Side-chain replacements in a minibinder for ribose-5-phosphate isomerase B

The target is ribose-5-phosphate isomerase B: MKLVIGSDHGAVELKEEIKDLLKAEFPDVEVEDMGTFGKESVDYPDIAEKVCTPVAKGEADRGIVLCGTGIGISIAANKVKGIRAALCHETYTAKMSRQHNNANILAMGGRTTGPEIAKEIVRTWMTTEFEGGRHERRVNKIMALEQK

The starting design is a 91-residue minibinder: GKPFSAATDLARLDKLAKKTLKQFRKDAKKYIKSPKDLKKILKKIRSNMKEFAYTARYNINNGDPEALARAEKAFKAYRKRFRKFMKERFQ

Co-folded model of the target and the binder:
Amino acid sequence: MKLVIGSDHGAVELKEEIKDLLKAEFPDVEVEDMGTFGKESVDYPDIAEKVCTPVAKGEADRGIVLCGTGIGISIAANKVKGIRAALCHETYTAKMSRQHNNANILAMGGRTTGPEIAKEIVRTWMTTEFEGGRHERRVNKIMALEQK
Amino acid sequence: GKPFSAATDLARLDKLAKKTLKQFRKDAKKYIKSPKDLKKILKKIRSNMKEFAYTARYNINNGDPEALARAEKAFKAYRKRFRKFMKERFQ
Repeated sequence: MKLVIGSDHGAVELKEEIKDLLKAEFPDVEVEDMGTFGKESVDYPDIAEKVCTPVAKGEADRGIVLCGTGIGISIAANKVKGIRAALCHETYTAKMSRQHNNANILAMGGRTTGPEIAKEIVRTWMTTEFEGGRHERRVNKIMALEQK
Repeated sequence: GKPFSAATDLARLDKLAKKTLKQFRKDAKKYIKSPKDLKKILKKIRSNMKEFAYTARYNINNGDPEALARAEKAFKAYRKRFRKFMKERFQ
């Protein structure tokens, strides 16, 4: 599995903690960091595009996007054709986003999510399988909205 | 040369996925002796491949002539990482 990750300047520290978690607990996952790397202000839609584009193309399997609240970057991610981004605040939504919605992008807020809760979200999101069945039919309807 | 055909590339994707899963099974059998543990790891590999194949199928159906080649590269990379992980764990 290949995963891409990115954040705006407001969530760089959380992004680095998540990268450490992925390296320690998911060593079979290749992780690519799309930025940002410093405290300079960046526009979160640009980060969303950098993360979402390789996922949409199938060059990466999943992505994680972070901003202050996660809301703006989740909206931007969902504008990229082929993307199903889920903004998760705790493990139940992380689980459902995978199990029922086949989310290929996880969004979180760096200012609104404590680092230990964020790590539990990531652990759940990385280990939960898509259930398929009736949920795949609904996911196909979500994707069909992009064809209109 | 022939123009892009989604039907042709979807069929090739299905064959590629089946071939790759057979290769994963062979790789896993080298390291995992418990039938229950082998079944568990192969189920996880199947699930991951279905997730990736969904993206490839979506792109093929949307007229992307390179989606199949990207899928093949991604399956090969996934198998390479899996083999490395298994060697390091079960040296």

The site combines target helices, strands and loops. On binder helix 2, E51 forms salt bridges with target R62 and R98, while Y54 and Y58 lie against target R84 and M143, respectively. On binder helix 3, R70 meets target K57 and E59, and R81 and F85 cover the target stretch from P27 to E30.

Every structure and change in binding here is predicted, not measured. Each candidate carries replacements in the binder and is compared with the parent sequence, the best design so far.

It seems that Y54→T, placed in the parent sequence, is unfavorable to predicted binding. The tyrosine rests on target R84 and hydrogen-bonds to target N140. Threonine is probably too short to do either, although this candidate has no reliable bound structure to inspect.

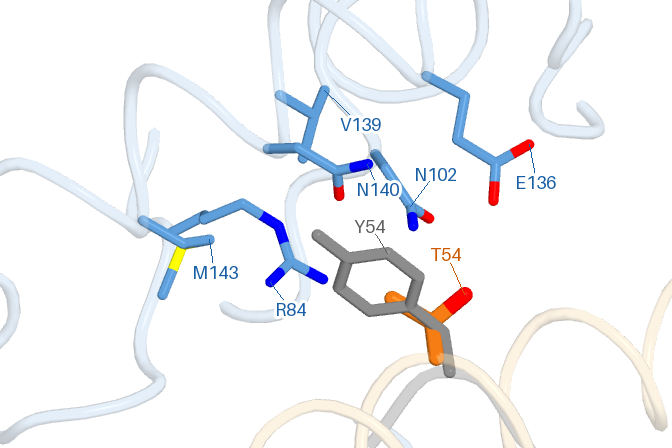
Y54→T near target R84 and N140, with the old side chain gray, the new one orange and target residues blue. In every panel, a dashed line is a polar contact in that particular model; the text follows the consensus of the predictions, so the two can differ.

Predicted affinity after F52→Y, T55→I and N62→E, all on helix 2, is greatly reduced. In the parent sequence, F52 lies against target G58, T55 grazes the same patch, and N62 hydrogen-bonds to target Q147. Added bulk or the new charge could be responsible, but the candidate's placement is uncertain and the effects cannot be separated.

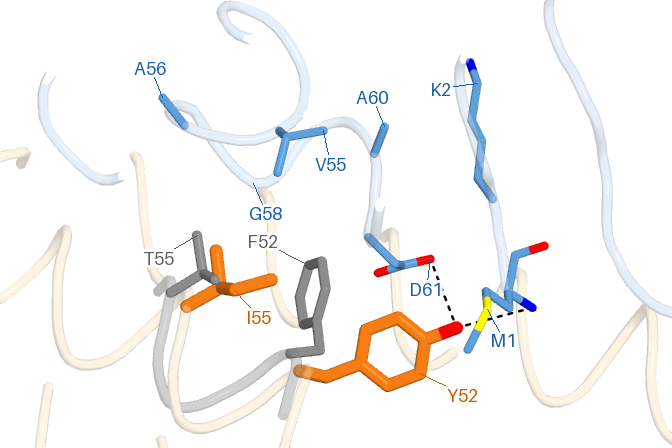
F52→Y and T55→I near target V55, A56, G58 and D61.

The computed outcome of K43→R on helix 2 is a more stable complex. Both side chains only brush target E129, while binder F52 shifts from target G58 to D61. Arginine's broad charged group may suit the nearby glutamate, but the contacts do not clearly explain the gain. R43 is carried forward.

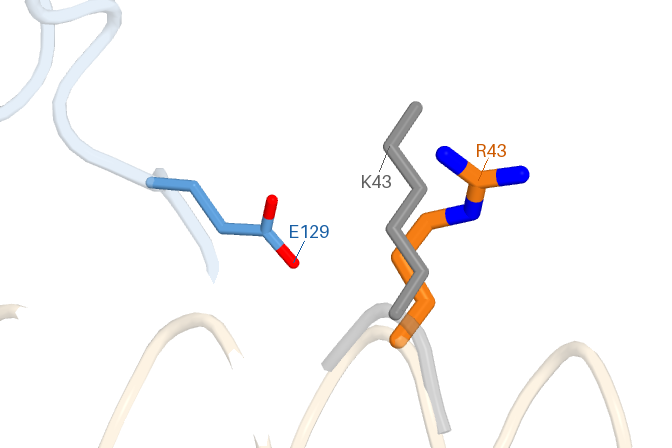
K43→R beside target E129.

When K50→R is introduced, the modelled complex is essentially no different in strength. This helix 2 lysine has no consistent partner, and arginine merely skims target F130, so little seems to be at stake. K50 stays.

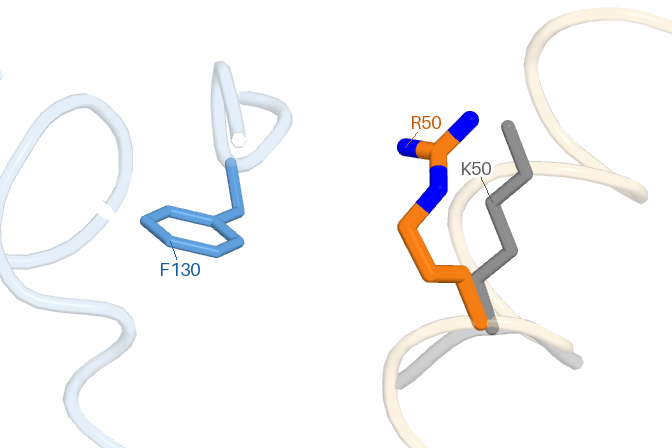
K50→R beside target F130.

Engineered into the parent sequence, R43→K, Y78→E and R81→Q greatly loosen predicted binding. On helix 3, R81 hydrogen-bonds to the backbone of target P27, D28 and V29, and Y78 lightly touches target M1. Glutamine probably cannot sustain that network, and glutamate adds negative charge near an acidic patch. With R43 also reverted and no dependable structure, the cause remains unassigned.

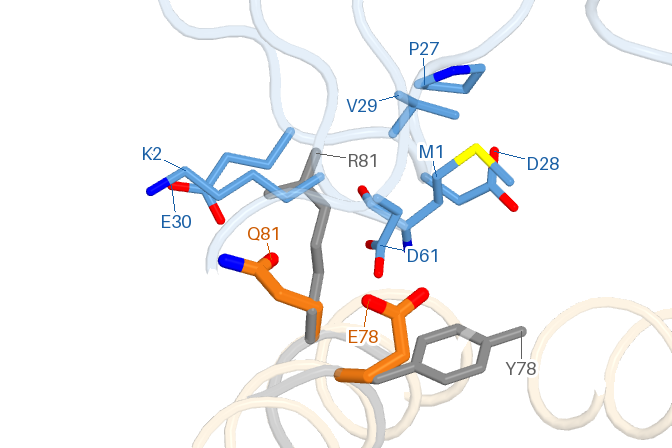
R81→Q and Y78→E, laid onto the parent's pose, near target M1 and P27 to E30.

R70→K seems strongly unfavorable to predicted binding. Arginine hydrogen-bonds to the backbone of target K57 and lies along target K57 and E59, whereas the lysine candidate cannot be placed reliably. Since both residues are positive, arginine's reach and flat guanidinium group probably matter beyond charge alone.

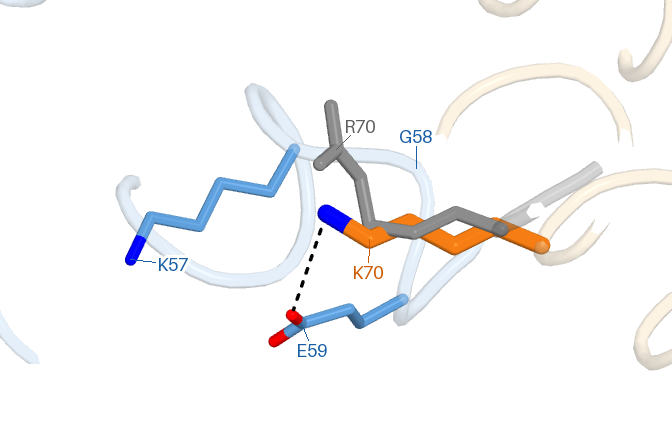
R70→K near target K57, G58 and E59.

Expected affinity after N59→F falls sharply. This helix 2 asparagine hydrogen-bonds to the backbone of target A56. A phenyl ring cannot make that bond and may crowd the spot, though its position here is uncertain.

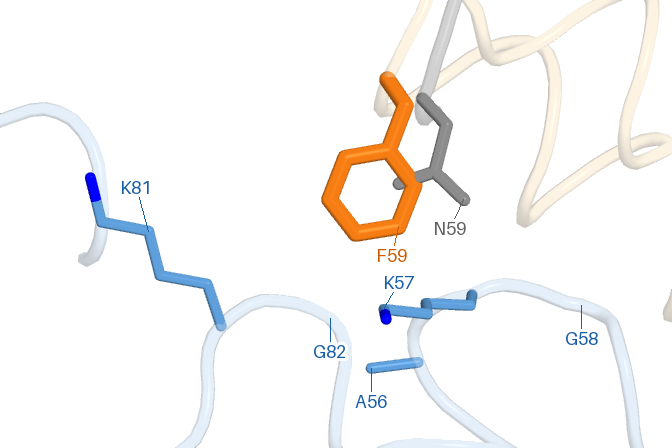
N59→F near target A56, K57 and G82.

The predicted outcome of Y54→M is a destabilized complex. In the current parent sequence, tyrosine contacts target R84, E136, V139 and M143 and bonds to N140. Methionine settles on target F130 and E136, and binder R81 loses backbone bonds to target D28 and V29. A flexible chain apparently fills this site less well than a ring.

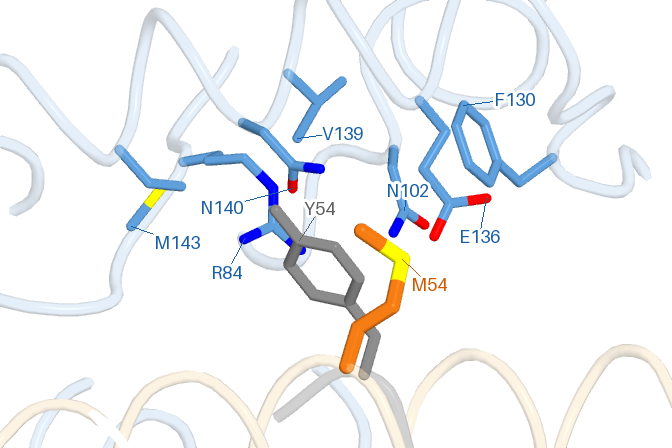
Y54→M near target R84, F130, E136 and N140.

When Y54→F is introduced, the complex is predicted to be about as tight as before. Phenylalanine gives up the bond to target N140 but still rests on target R84, E136 and V139. Read alongside threonine and methionine, this suggests that the ring matters more than the hydroxyl. Y54 stays.

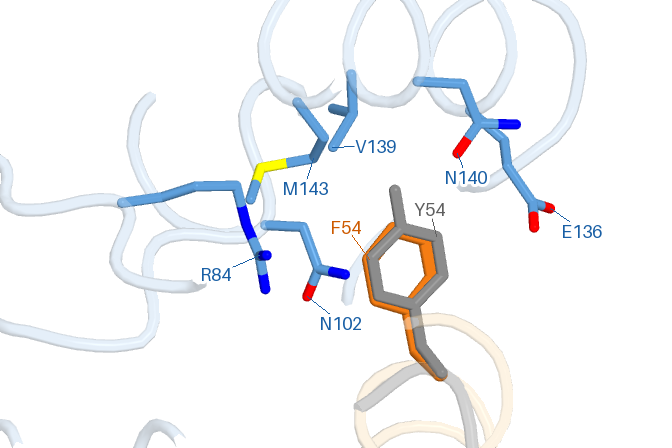
Y54→F near target R84, E136, V139 and N140.

Built into the parent sequence, E51→W loosens computed binding severely. It removes the salt bridges to target R62 and R98, and no trustworthy arrangement emerges. A bulky indole is probably a poor match for this charged patch.

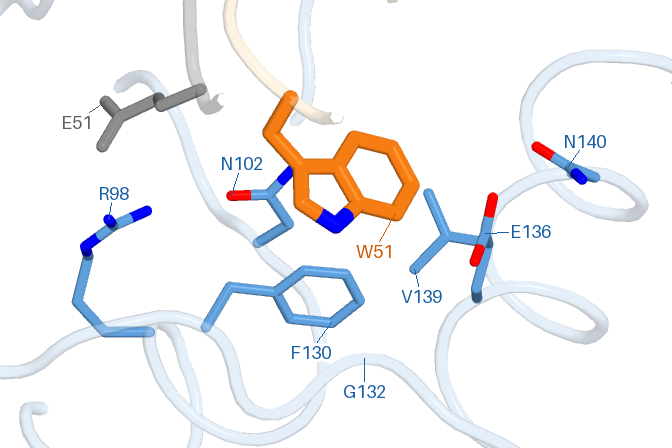
E51→W near target R98, N102 and F130.

E51→N seems inconsequential for predicted binding. Asparagine only grazes target D61, R62, R98 and N102, but binder R57 gains a salt bridge to target E136, and binder F52 gains contact with target A60. These may compensate, or a small polar residue may simply suffice. E51 stays.

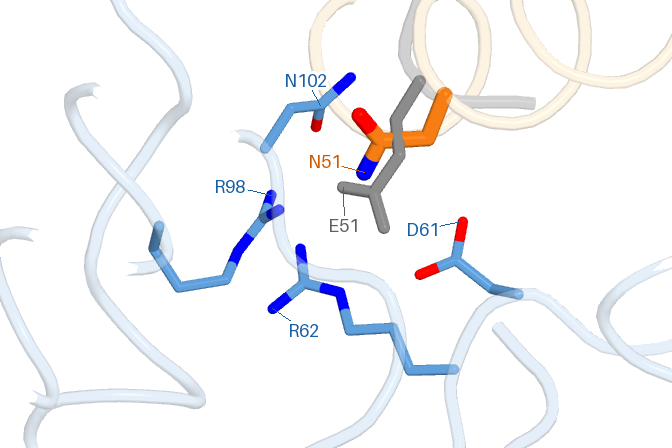
E51→N near target D61, R62, R98 and N102.

Predicted affinity after F82→M on helix 3 is greatly improved. Phenylalanine makes no lasting target contact, while methionine just reaches target D28. Binder R43 and Y78 now settle against target E129 and M1, respectively, although binder Y54 loses target M143. The direct contact is modest for such a gain, so the flexible side chain may help the helices seat themselves. M82 is carried forward.

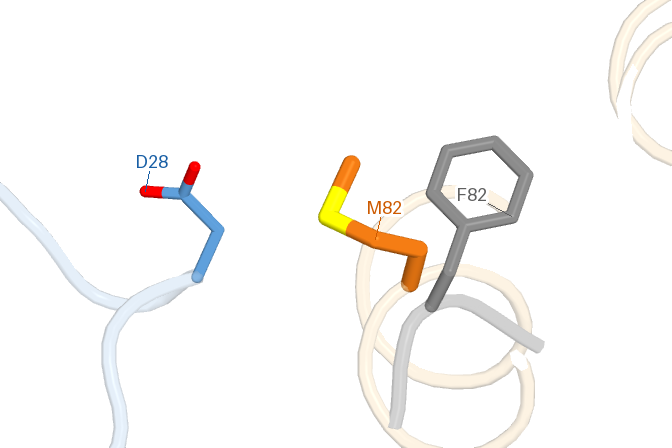
F82→M beside target D28.

The modelled outcome of E51→L is a much less stable complex. Leucine cannot pair with target R62 and R98, and the binder has no well-defined placement. Since the similarly sized asparagine is tolerated in the previous parent sequence, polarity looks more important here than charge itself.

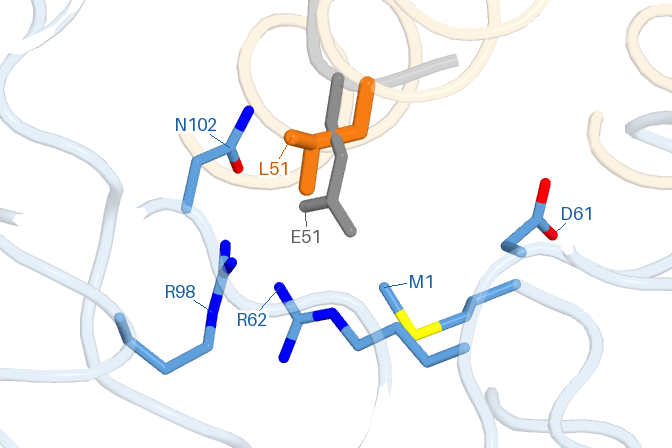
E51→L, laid onto the parent's pose, near target R62 and R98.

When R43→P, T55→M and N62→Q are introduced, the predicted complex is weaker. M55 gains packing against target A56 and G82, and Q62 keeps the bond to target Q147. Proline, however, loses the salt bridge that R43 now makes with target E129 and may distort helix 2. That cost could outweigh the new packing, though no replacement is tested alone.

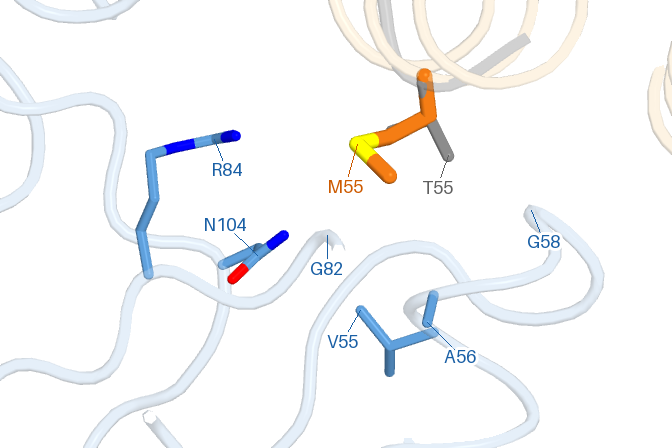
T55→M near target A56 and G82.

Engineered together, N59→H, F85→Y and R89→K greatly loosen expected binding. H59 keeps the backbone bond to target A56, Y85 stays on target P27 and D28, and position 89 has no regular partner. Histidine also leans on target K57, while binder R70 loses its packing against target K57 and E59. Histidine may be displacing R70, but the other replacements could contribute.

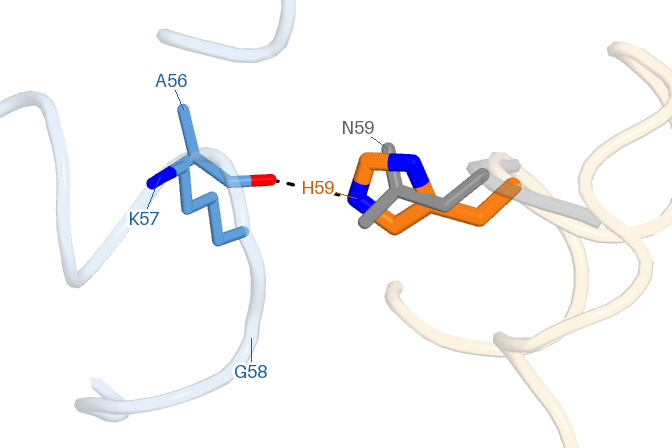
N59→H near target A56, K57 and G58.

It seems that Y54→R is highly unfavorable to predicted binding. The ring lying against target R84, E136 and V139 is gone, and the bound arrangement becomes uncertain. A positive charge beside target R84 plausibly adds repulsion to the lost packing.

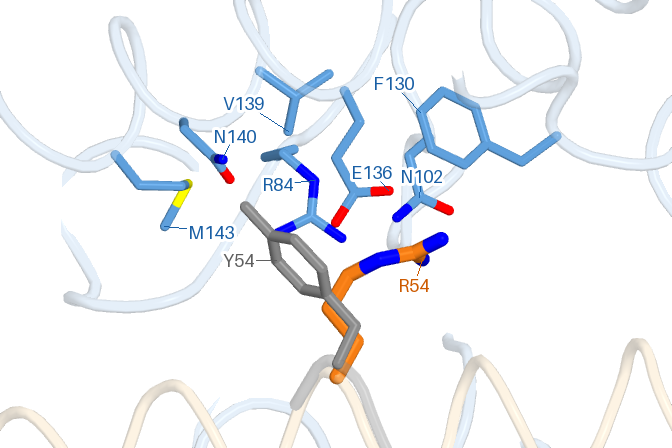
Y54→R, laid onto the parent's pose, near target R84, E136 and V139.

Computed affinity after F52→K, N62→Q and R89→E is improved. Where F52 rests on target M1 and D61, lysine lies against D61 and forms a salt bridge with it. Q62 preserves the bond to target Q147, and E89 has no stable target contact. The new charge pair is a plausible explanation, but it is not isolated. All three replacements are carried forward.

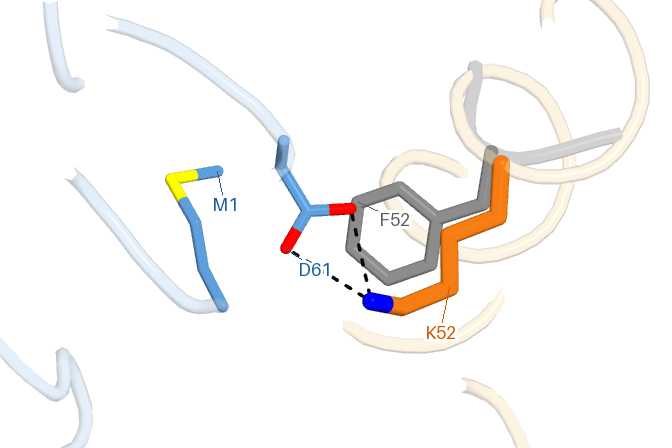
F52→K near target M1 and D61.

The predicted outcome of N48→A is a complex of essentially unchanged stability. Either residue at this helix 2 position only brushes target M1, suggesting that the amide contributes little. N48 stays.

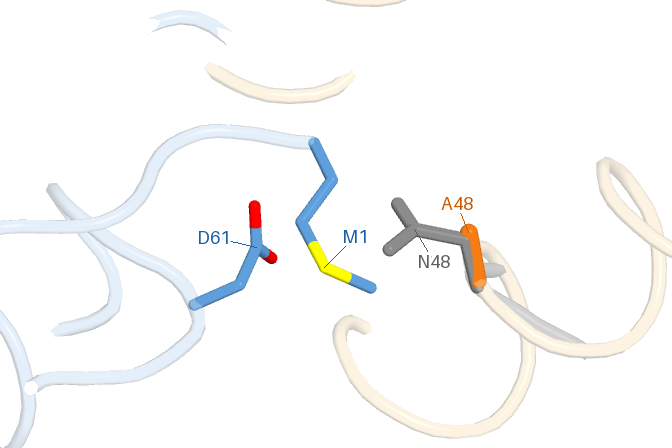
N48→A near target M1 and D61.

The best design carries K43→R, F52→K, N62→Q, F82→M and R89→E. It has a confidently modelled interface and is predicted to bind far better than the start.

Its sequence is: GKPFSAATDLARLDKLAKKTLKQFRKDAKKYIKSPKDLKKILRKIRSNMKEKAYTARYNINQGDPEALARAEKAFKAYRKRMRKFMKEEFQ

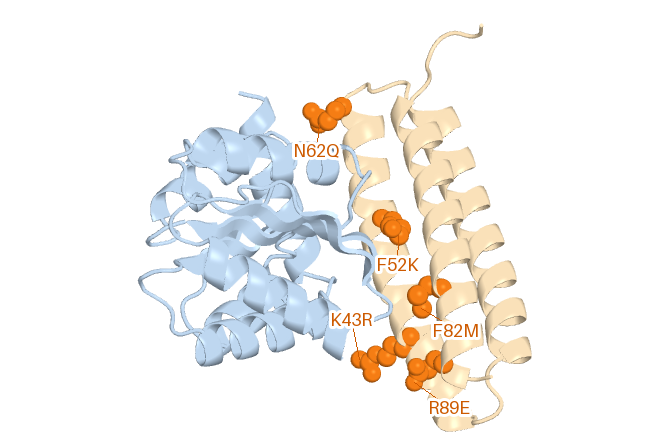
The final complex, with the target pale blue, the binder pale orange and side chains that differ from the start as orange spheres.

Against this target, the predictions favor an aromatic ring at binder position 54 and a polar residue, glutamate or asparagine, at 51. They favor keeping binder N59 and R70, and probably R81, all of which hydrogen-bond to the target backbone. Methionine is preferred to phenylalanine at 82 and arginine to lysine at 43, while the case for lysine at 52, facing target D61, rests on a combined change. Binder Y58, Q62 and F85 add packing or hydrogen bonds, though their individual importance is untested. The choices to avoid are hydrophobic side chains at 51, non-aromatic ones at 54, bulky rings at 59 and lysine at 70.